Single mutations in a 63-residue minibinder against a YchJ-like NTF2-like domain

The target is the YchJ-like middle NTF2-like domain-containing protein from Cyanobacteriota, and the binder is a 63-residue minibinder.

Target sequence: MPGGFANATASDQQPCPCGGGCYGRCCAPMHRGERQALTAEQLMRSRYSAFVRGEVDYLLATHPEPGLGVVRRRRELQRSCRQLRWLGLTIREVRAGGPQDLEGIVRFEARHQGGVLRETSLFQRRDGRSDGAWLYIRALEEPFE
Starting binder sequence: SELEFIEELIKSDDFDRMSSFEFLGHIIAVRSSLGLDPPSGFVFDRRQARKELRELMREYRSQ

Predicted starting complex, target first:
């Protein structure tokens, strides 16, 4: 698809939505399946960037336990990604989630033109294995203050 | 329909596993279907999102 290649090349040199440098050296390798996130924070940043860019397959792959049909979930994620203009991501706290950990917690704020989305997110290794991919599990209901 | 999907989701255990990005997207979609503007000046957090979405869906169904 000619248009896709041209867009991907231009995108690689743009700032990564997550604030981690240029896209091609930050989140793009994970979105393309060339690399897995090494930490919970890296996964969080890559998922934020995926929402900004509409990388729906990446969002499905990194959150594989919806009780809903994949086709419908894909369609809803596509719609969700198109409805907001994201302005930036701030990581407020990281608890565990390092390269040797099985679980990690990331507290963040994602800014959009209508306000701020806040979440404390739980991440875990697939199957509880140290070589398992990092996955988003769920939001925790912690006070954000 | 898309709103029937959201209604099924609200009733399921998967509702508690949905990310806040997805919740906000659904809230915006339901508000749009009701002719309401997107939320503004809003700090979105998980504790109130479920309640708001349920109230919006109830209003939608009453039409």
């Amino acid at each position: 698809m000619p248009g896709g290649f041209a867009n991907a090349t231009a995108s690689d040199q743009q700032p990564c939505p997550c604030g981690g440098g240029c896209y091609g050296r930050c989140c793009a390798p994970m979105h393309r399946g060339e690399r897995q996130a090494l930490t919970a924070e890296q996964l969080m940043r890559s998922r934020y960037s995926a929402f900004v860019r509409g990388e729906v397959d990446y969002l499905l792959a990194t959150h594989p336990e919806p009780g809903l049909g994949v086709v419908r979930r894909r369609r809803e994620l596509q719609r969700s990604c198109r409805q907001l203009r994201w302005l930036g991501l701030t990581i407020r706290e990281v608890r565990a989630g390092g390269p040797q950990d099985l679980e990690g917690i990331v507290r963040f704020e994602a800014r959009h033109q209508g306000g701020v989305l806040r979440e404390t997110s739980l991440f875990q290794r697939r199957d509880g294995r140290s070589d398992g991919a990092w996955l988003y599990i769920r939001a925790l209901e912690e006070p954000f203050e | 329909s898309e709103l029937e999907f959201i209604e099924e989701l609200i009733k399921s255990d998967d509702f508690d596993r949905m990310s806040s990005f997805e919740f906000l997207g659904h809230i915006i979609a339901v508000r749009s279907s009701l002719g309401l503007d997107p939320p503004s000046g809003f700090v979105f957090d998980r504790r109130q999102a479920r309640k708001e979405l349920r109230e919006l869906m109830r209003e939608y169904r009453s039409q």

Everything below is computed, not measured: the structures are models, and each "ahead" or "behind" reflects how favorably a structure predictor judges that variant's interface with the target.

The first mutant is A49->L, in the binder's helix 3, and it comes out ahead in the prediction. The original alanine has no steady contact with the target, while the leucine rests against the target's L117. Binder residues L24 and F44 give up their own contacts with L117 in the same model. The gain probably comes from the larger greasy side chain covering a greasy target residue. A49->L is carried forward into the parent sequence.

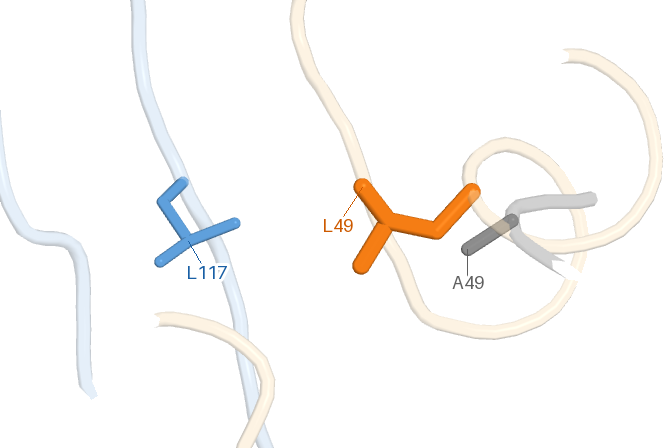
Close-up of A49->L, with the old side chain in gray, the new one in orange and the target's L117 in blue. These views use one predicted model apiece and draw its polar contacts as dashes; some don't hold up in repeat predictions, and the text doesn't count them.

Next is S40->P, in a binder loop, and the prediction puts it level with the parent sequence. S40 only grazes the target's G114, and P40 has no lasting contact at all. With so little there to lose, a flat result is unsurprising. The parent stays as it was.

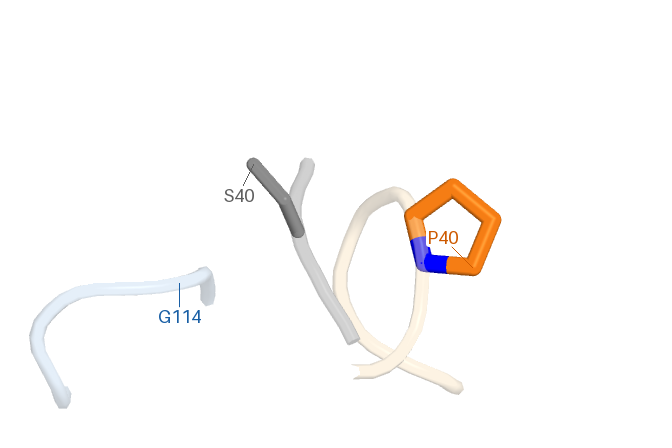
Close-up of S40->P, with the target's G114.

V43->I, on the binder's strand 1, also comes out level in the prediction. The valine sits against the target's R118; the isoleucine keeps that contact and adds F144. One extra carbon is a small change in size, which may be why the added contact doesn't register. The mutation is not kept.

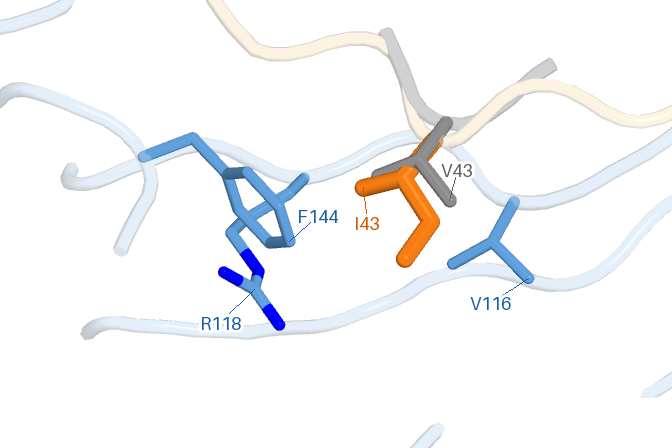
Close-up of V43->I, with the target's V116, R118 and F144.

E2->A, near the start of helix 1, makes no real difference in the prediction. In the parent sequence, E2 forms a salt bridge with the target's R79, and the alanine hardly reaches that residue. This charge pair therefore seems to contribute little, perhaps because it sits near the end of the chain. E2 stays.

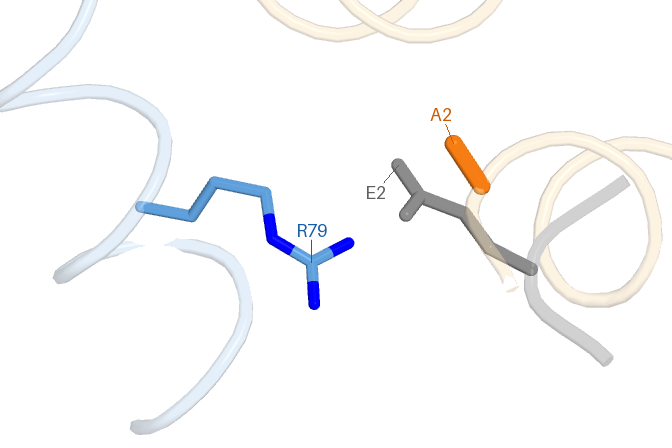
Close-up of E2->A, with the target's R79.

R17->M, in the loop after helix 1, is another tie in the prediction. R17 has a salt bridge with the target's E65, and its backbone hydrogen-bonds to H63. The methionine cannot pair with E65, but the backbone bond, which doesn't depend on the side chain, remains. That may be the part that matters here. The parent sequence keeps R17.

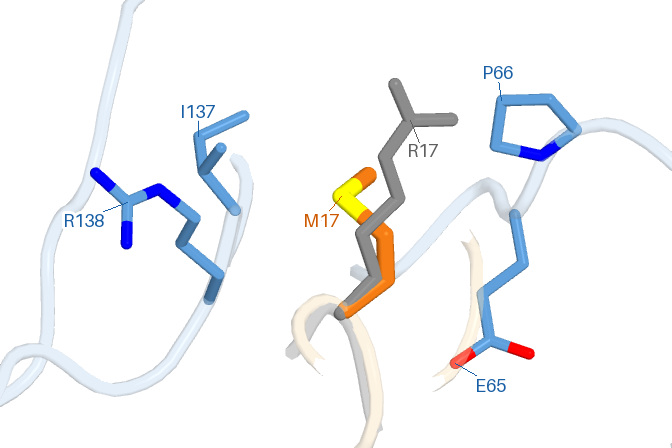
Close-up of R17->M, with the target's E65, P66, I137 and R138.

F5->Y, in helix 1, comes out far ahead in the prediction. The phenylalanine lies against the target's L68, R72 and E76. The tyrosine keeps all three contacts, touches G67 as well, and its side chain hydrogen-bonds to the backbone of G67. Nearby, binder residue E8 gains a salt bridge with R72, and D14 gains hydrogen bonds to the backbone of G67 and L68. The likely advantage is that tyrosine keeps the aromatic ring and adds a polar hydroxyl group, though the model doesn't separate that from the neighbors' new contacts. F5->Y joins the parent sequence.

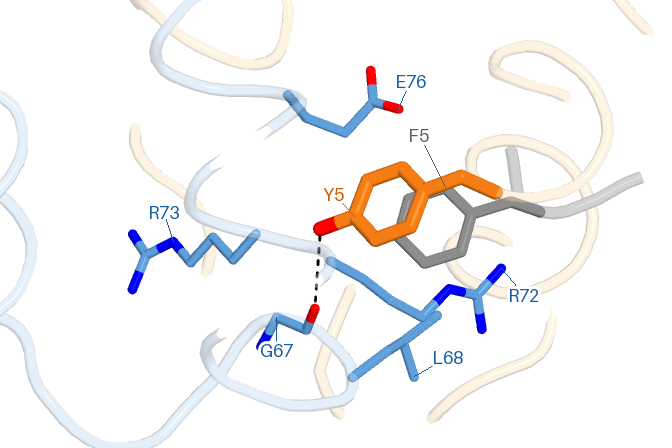
Close-up of F5->Y, with the target's G67, L68, R72, R73 and E76.

D45->T, in the loop between strand 1 and helix 3, finishes level in the prediction. D45 scarcely meets the target's R118, whereas T45 hydrogen-bonds to E145 and leans on it. Binder residue F44 also picks up contacts with G115 and L117. The contacts alone would suggest a gain, so they don't explain the tie. D45 is retained.

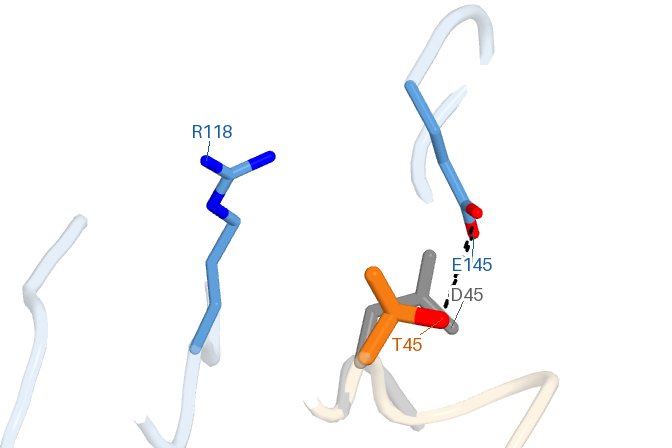
Close-up of D45->T, with the target's R118 and E145.

R46->P, at the start of helix 3, comes out behind in the prediction. R46 pairs with the target's E119 through a salt bridge and lies against A139. The proline still touches both residues but has no charge to offer E119, which is the probable cost. The parent sequence is unchanged.

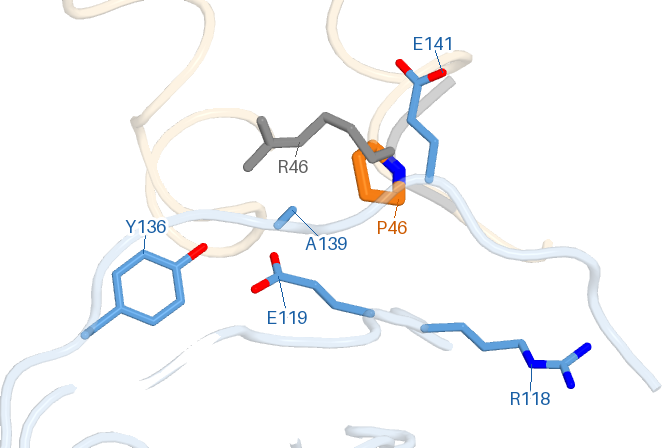
Close-up of R46->P, with the target's R118, E119, Y136, A139 and E141.

S20->A, in helix 2, falls far behind in the prediction. S20 hydrogen-bonds to the target's E119 through both its backbone and its side chain, and it also touches L117. The alanine keeps the backbone bond and the L117 contact but has no hydroxyl group, so the side-chain bond disappears. That loss is a plausible cause, but Y5 also loses its contacts with G67 in this model, so the blame can't be pinned on one bond. S20 stays.

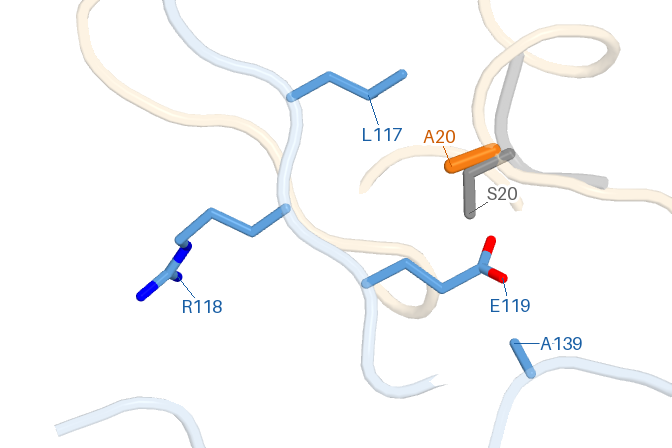
Close-up of S20->A, with the target's L117, R118, E119 and A139.

R50->K, in helix 3, comes out behind in the prediction. Both side chains are positive, and both form a salt bridge with the target's E141, so the contacts at this position don't explain the drop. Elsewhere, Y5 lets go of G67 and R17 loses its contact with P66, which may be part of the story. The arginine is kept.

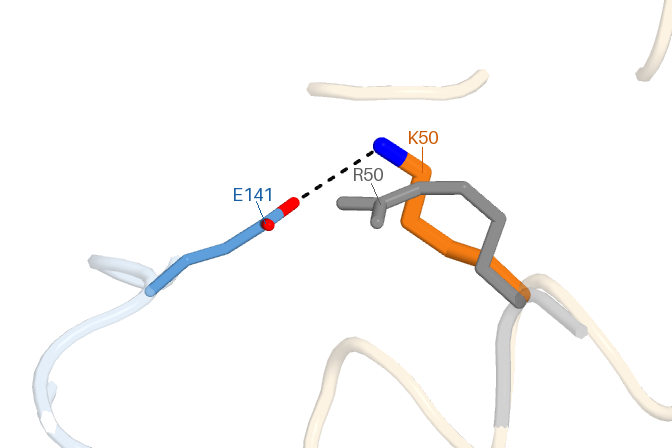
Close-up of R50->K, with the target's E141.

E22->D, in helix 2, is also behind the parent sequence in the prediction. E22 forms a salt bridge with the target's R73 and rests on L77. The aspartate keeps the charge and the salt bridge but loses L77, probably because its side chain is shorter. Y5's contacts with G67 and D14's hydrogen bond to L68 vanish too, so the local change may not be the whole reason. E22 remains.

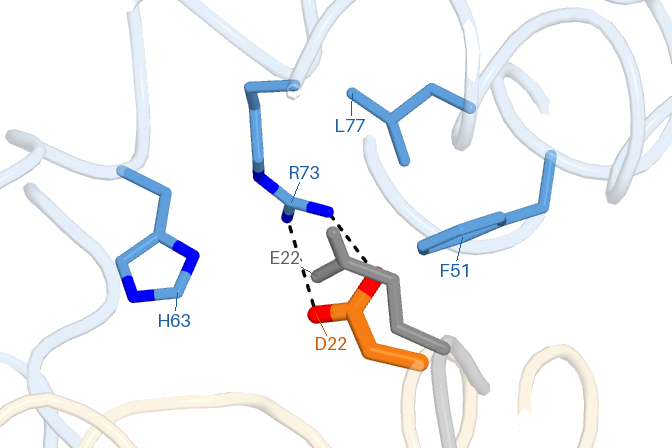
Close-up of E22->D, with the target's F51, H63, R73 and L77.

D14->A, in the loop after helix 1, comes out behind in the prediction. The D14 side chain hydrogen-bonds to the backbone of the target's G67 and L68 and sits against P66. The alanine makes only slight contact with E65. Without a polar group it cannot replace those hydrogen bonds, which likely accounts for at least some of the loss. Y5 also drops G67, and E8 loses its salt bridge with R72. The mutation is not carried forward.

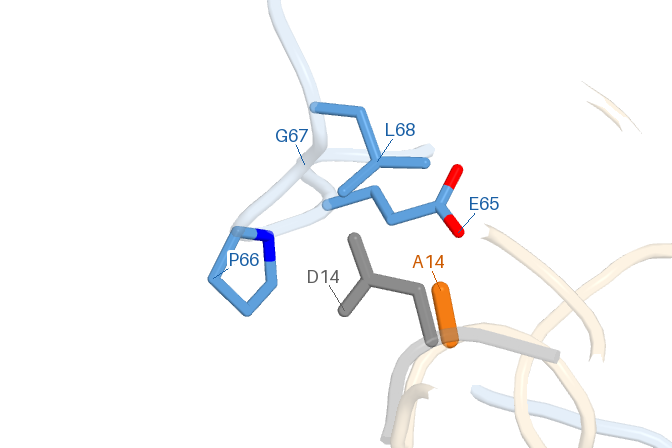
Close-up of D14->A, with the target's E65, P66, G67 and L68.

E2->T returns to the first turn of helix 1, and the prediction again calls it even. The glutamate's salt bridge with the target's R79 comes with a drawback, since E76, also negative, is close by. The threonine is neutral and hydrogen-bonds to both E76 and R79. One kind of polar contact seems to stand in for the other, and E2->A already suggested that little depends on this side chain. The parent sequence keeps E2.

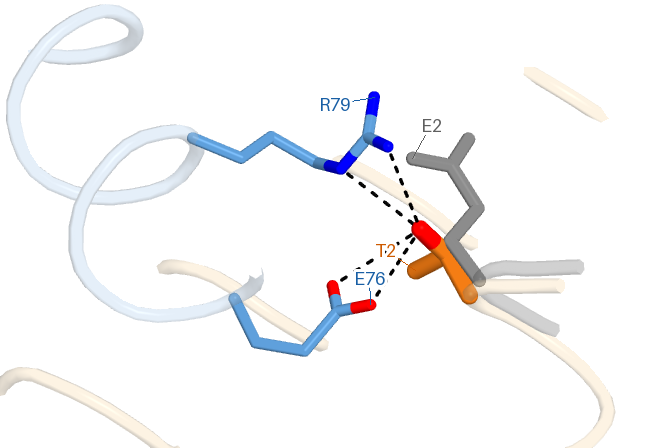
Close-up of E2->T, with the target's E76 and R79.

R47->E, in helix 3, comes out far behind in the prediction. The R47 side chain hydrogen-bonds to the backbone of the target's E141 and lies against that residue. The glutamate places a negative charge near E141, which is negative itself, and repulsion is the likely reason for the drop. R47 is kept.

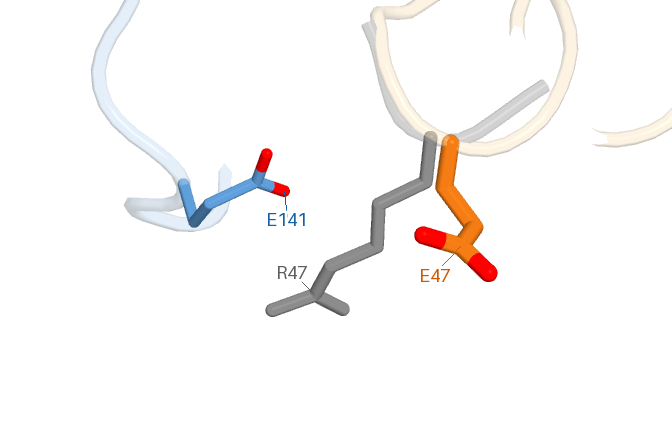
Close-up of R47->E, with the target's E141.

A29->R, toward the end of helix 2, also lands far behind in the prediction. A29 only brushes the target's Q83. The arginine gains a salt bridge with E76 and hydrogen bonds to S80 and Q83, but it also sits close to the positively charged R79. Meanwhile Y5 loses G67 and M18 loses P66. Perhaps the long side chain is too bulky for this spot and disturbs contacts elsewhere, so a longer list of local contacts does not mean a better interface. The alanine stays.

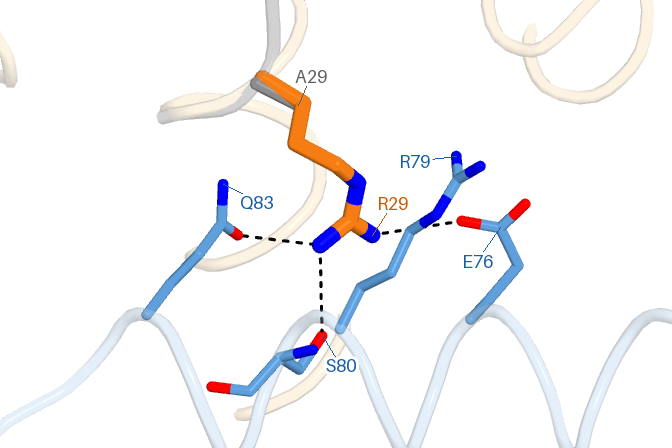
Close-up of A29->R, with the target's E76, R79, S80 and Q83.

E2->K, at the same position as two earlier mutants, comes out far behind in the prediction. The lysine swaps partners, forming a salt bridge with the target's E76 but now sitting near the like-charged R79. Since the neutral alanine and threonine both held level, the positive charge itself looks like the problem. Y5 loses G67 here as well, and E8 loses R72. The parent sequence stands.

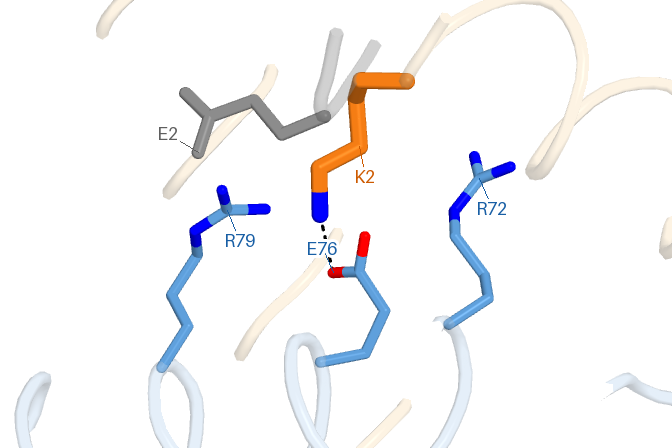
Close-up of E2->K, with the target's R72, E76 and R79.

The best design overall is therefore the starting sequence with A49->L/F5->Y, and it comes out far ahead of the start in the prediction.

Final binder sequence: SELEYIEELIKSDDFDRMSSFEFLGHIIAVRSSLGLDPPSGFVFDRRQLRKELRELMREYRSQ

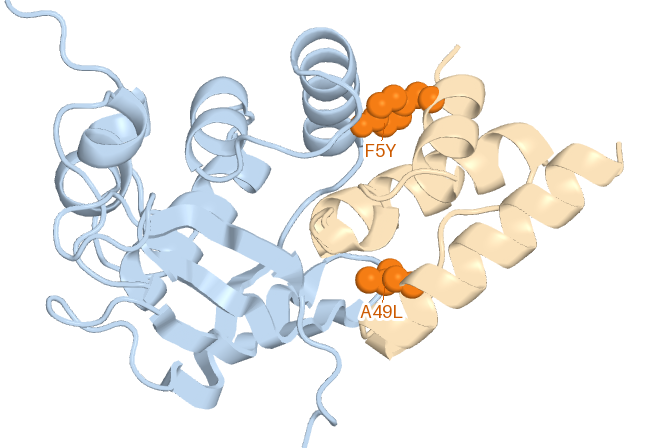
The whole final complex, with the target in pale blue, the binder in pale orange and the side chains that differ from the start as orange spheres.

As for what this target wants from a binder, the predictions favor an aromatic residue with a hydroxyl group at position 5, where tyrosine reaches G67 while covering L68, R72 and E76. Several of the losing mutants also lose the Y5 contacts with G67, so that spot is worth checking in any new model. Position 49 favors a greasy side chain such as leucine against L117.

The polar positions are more exacting. Position 14 favors aspartate, facing the backbone of G67 and L68; position 20 favors serine beside E119; and position 22 favors glutamate, long enough to meet both R73 and L77. Some doubt remains about all three, because other contacts shifted in those mutants too. In helix 3, the target's E119 and E141 favor arginine at 46, 47 and 50. Avoid a negative charge at 47, and don't assume lysine can replace arginine at 50.

Position 2 tolerates glutamate, alanine or threonine, but a positive charge near R79 is best avoided. Position 29 favors staying small over a long, charged arginine. The single changes tried at 17, 40, 43 and 45 make little predicted difference, so those positions offer some freedom. F21, which sits among M44, Y48, F51, W86, F108, A110 and L117, was never varied. Its contacts suggest keeping a large greasy residue there, but no mutant tests that.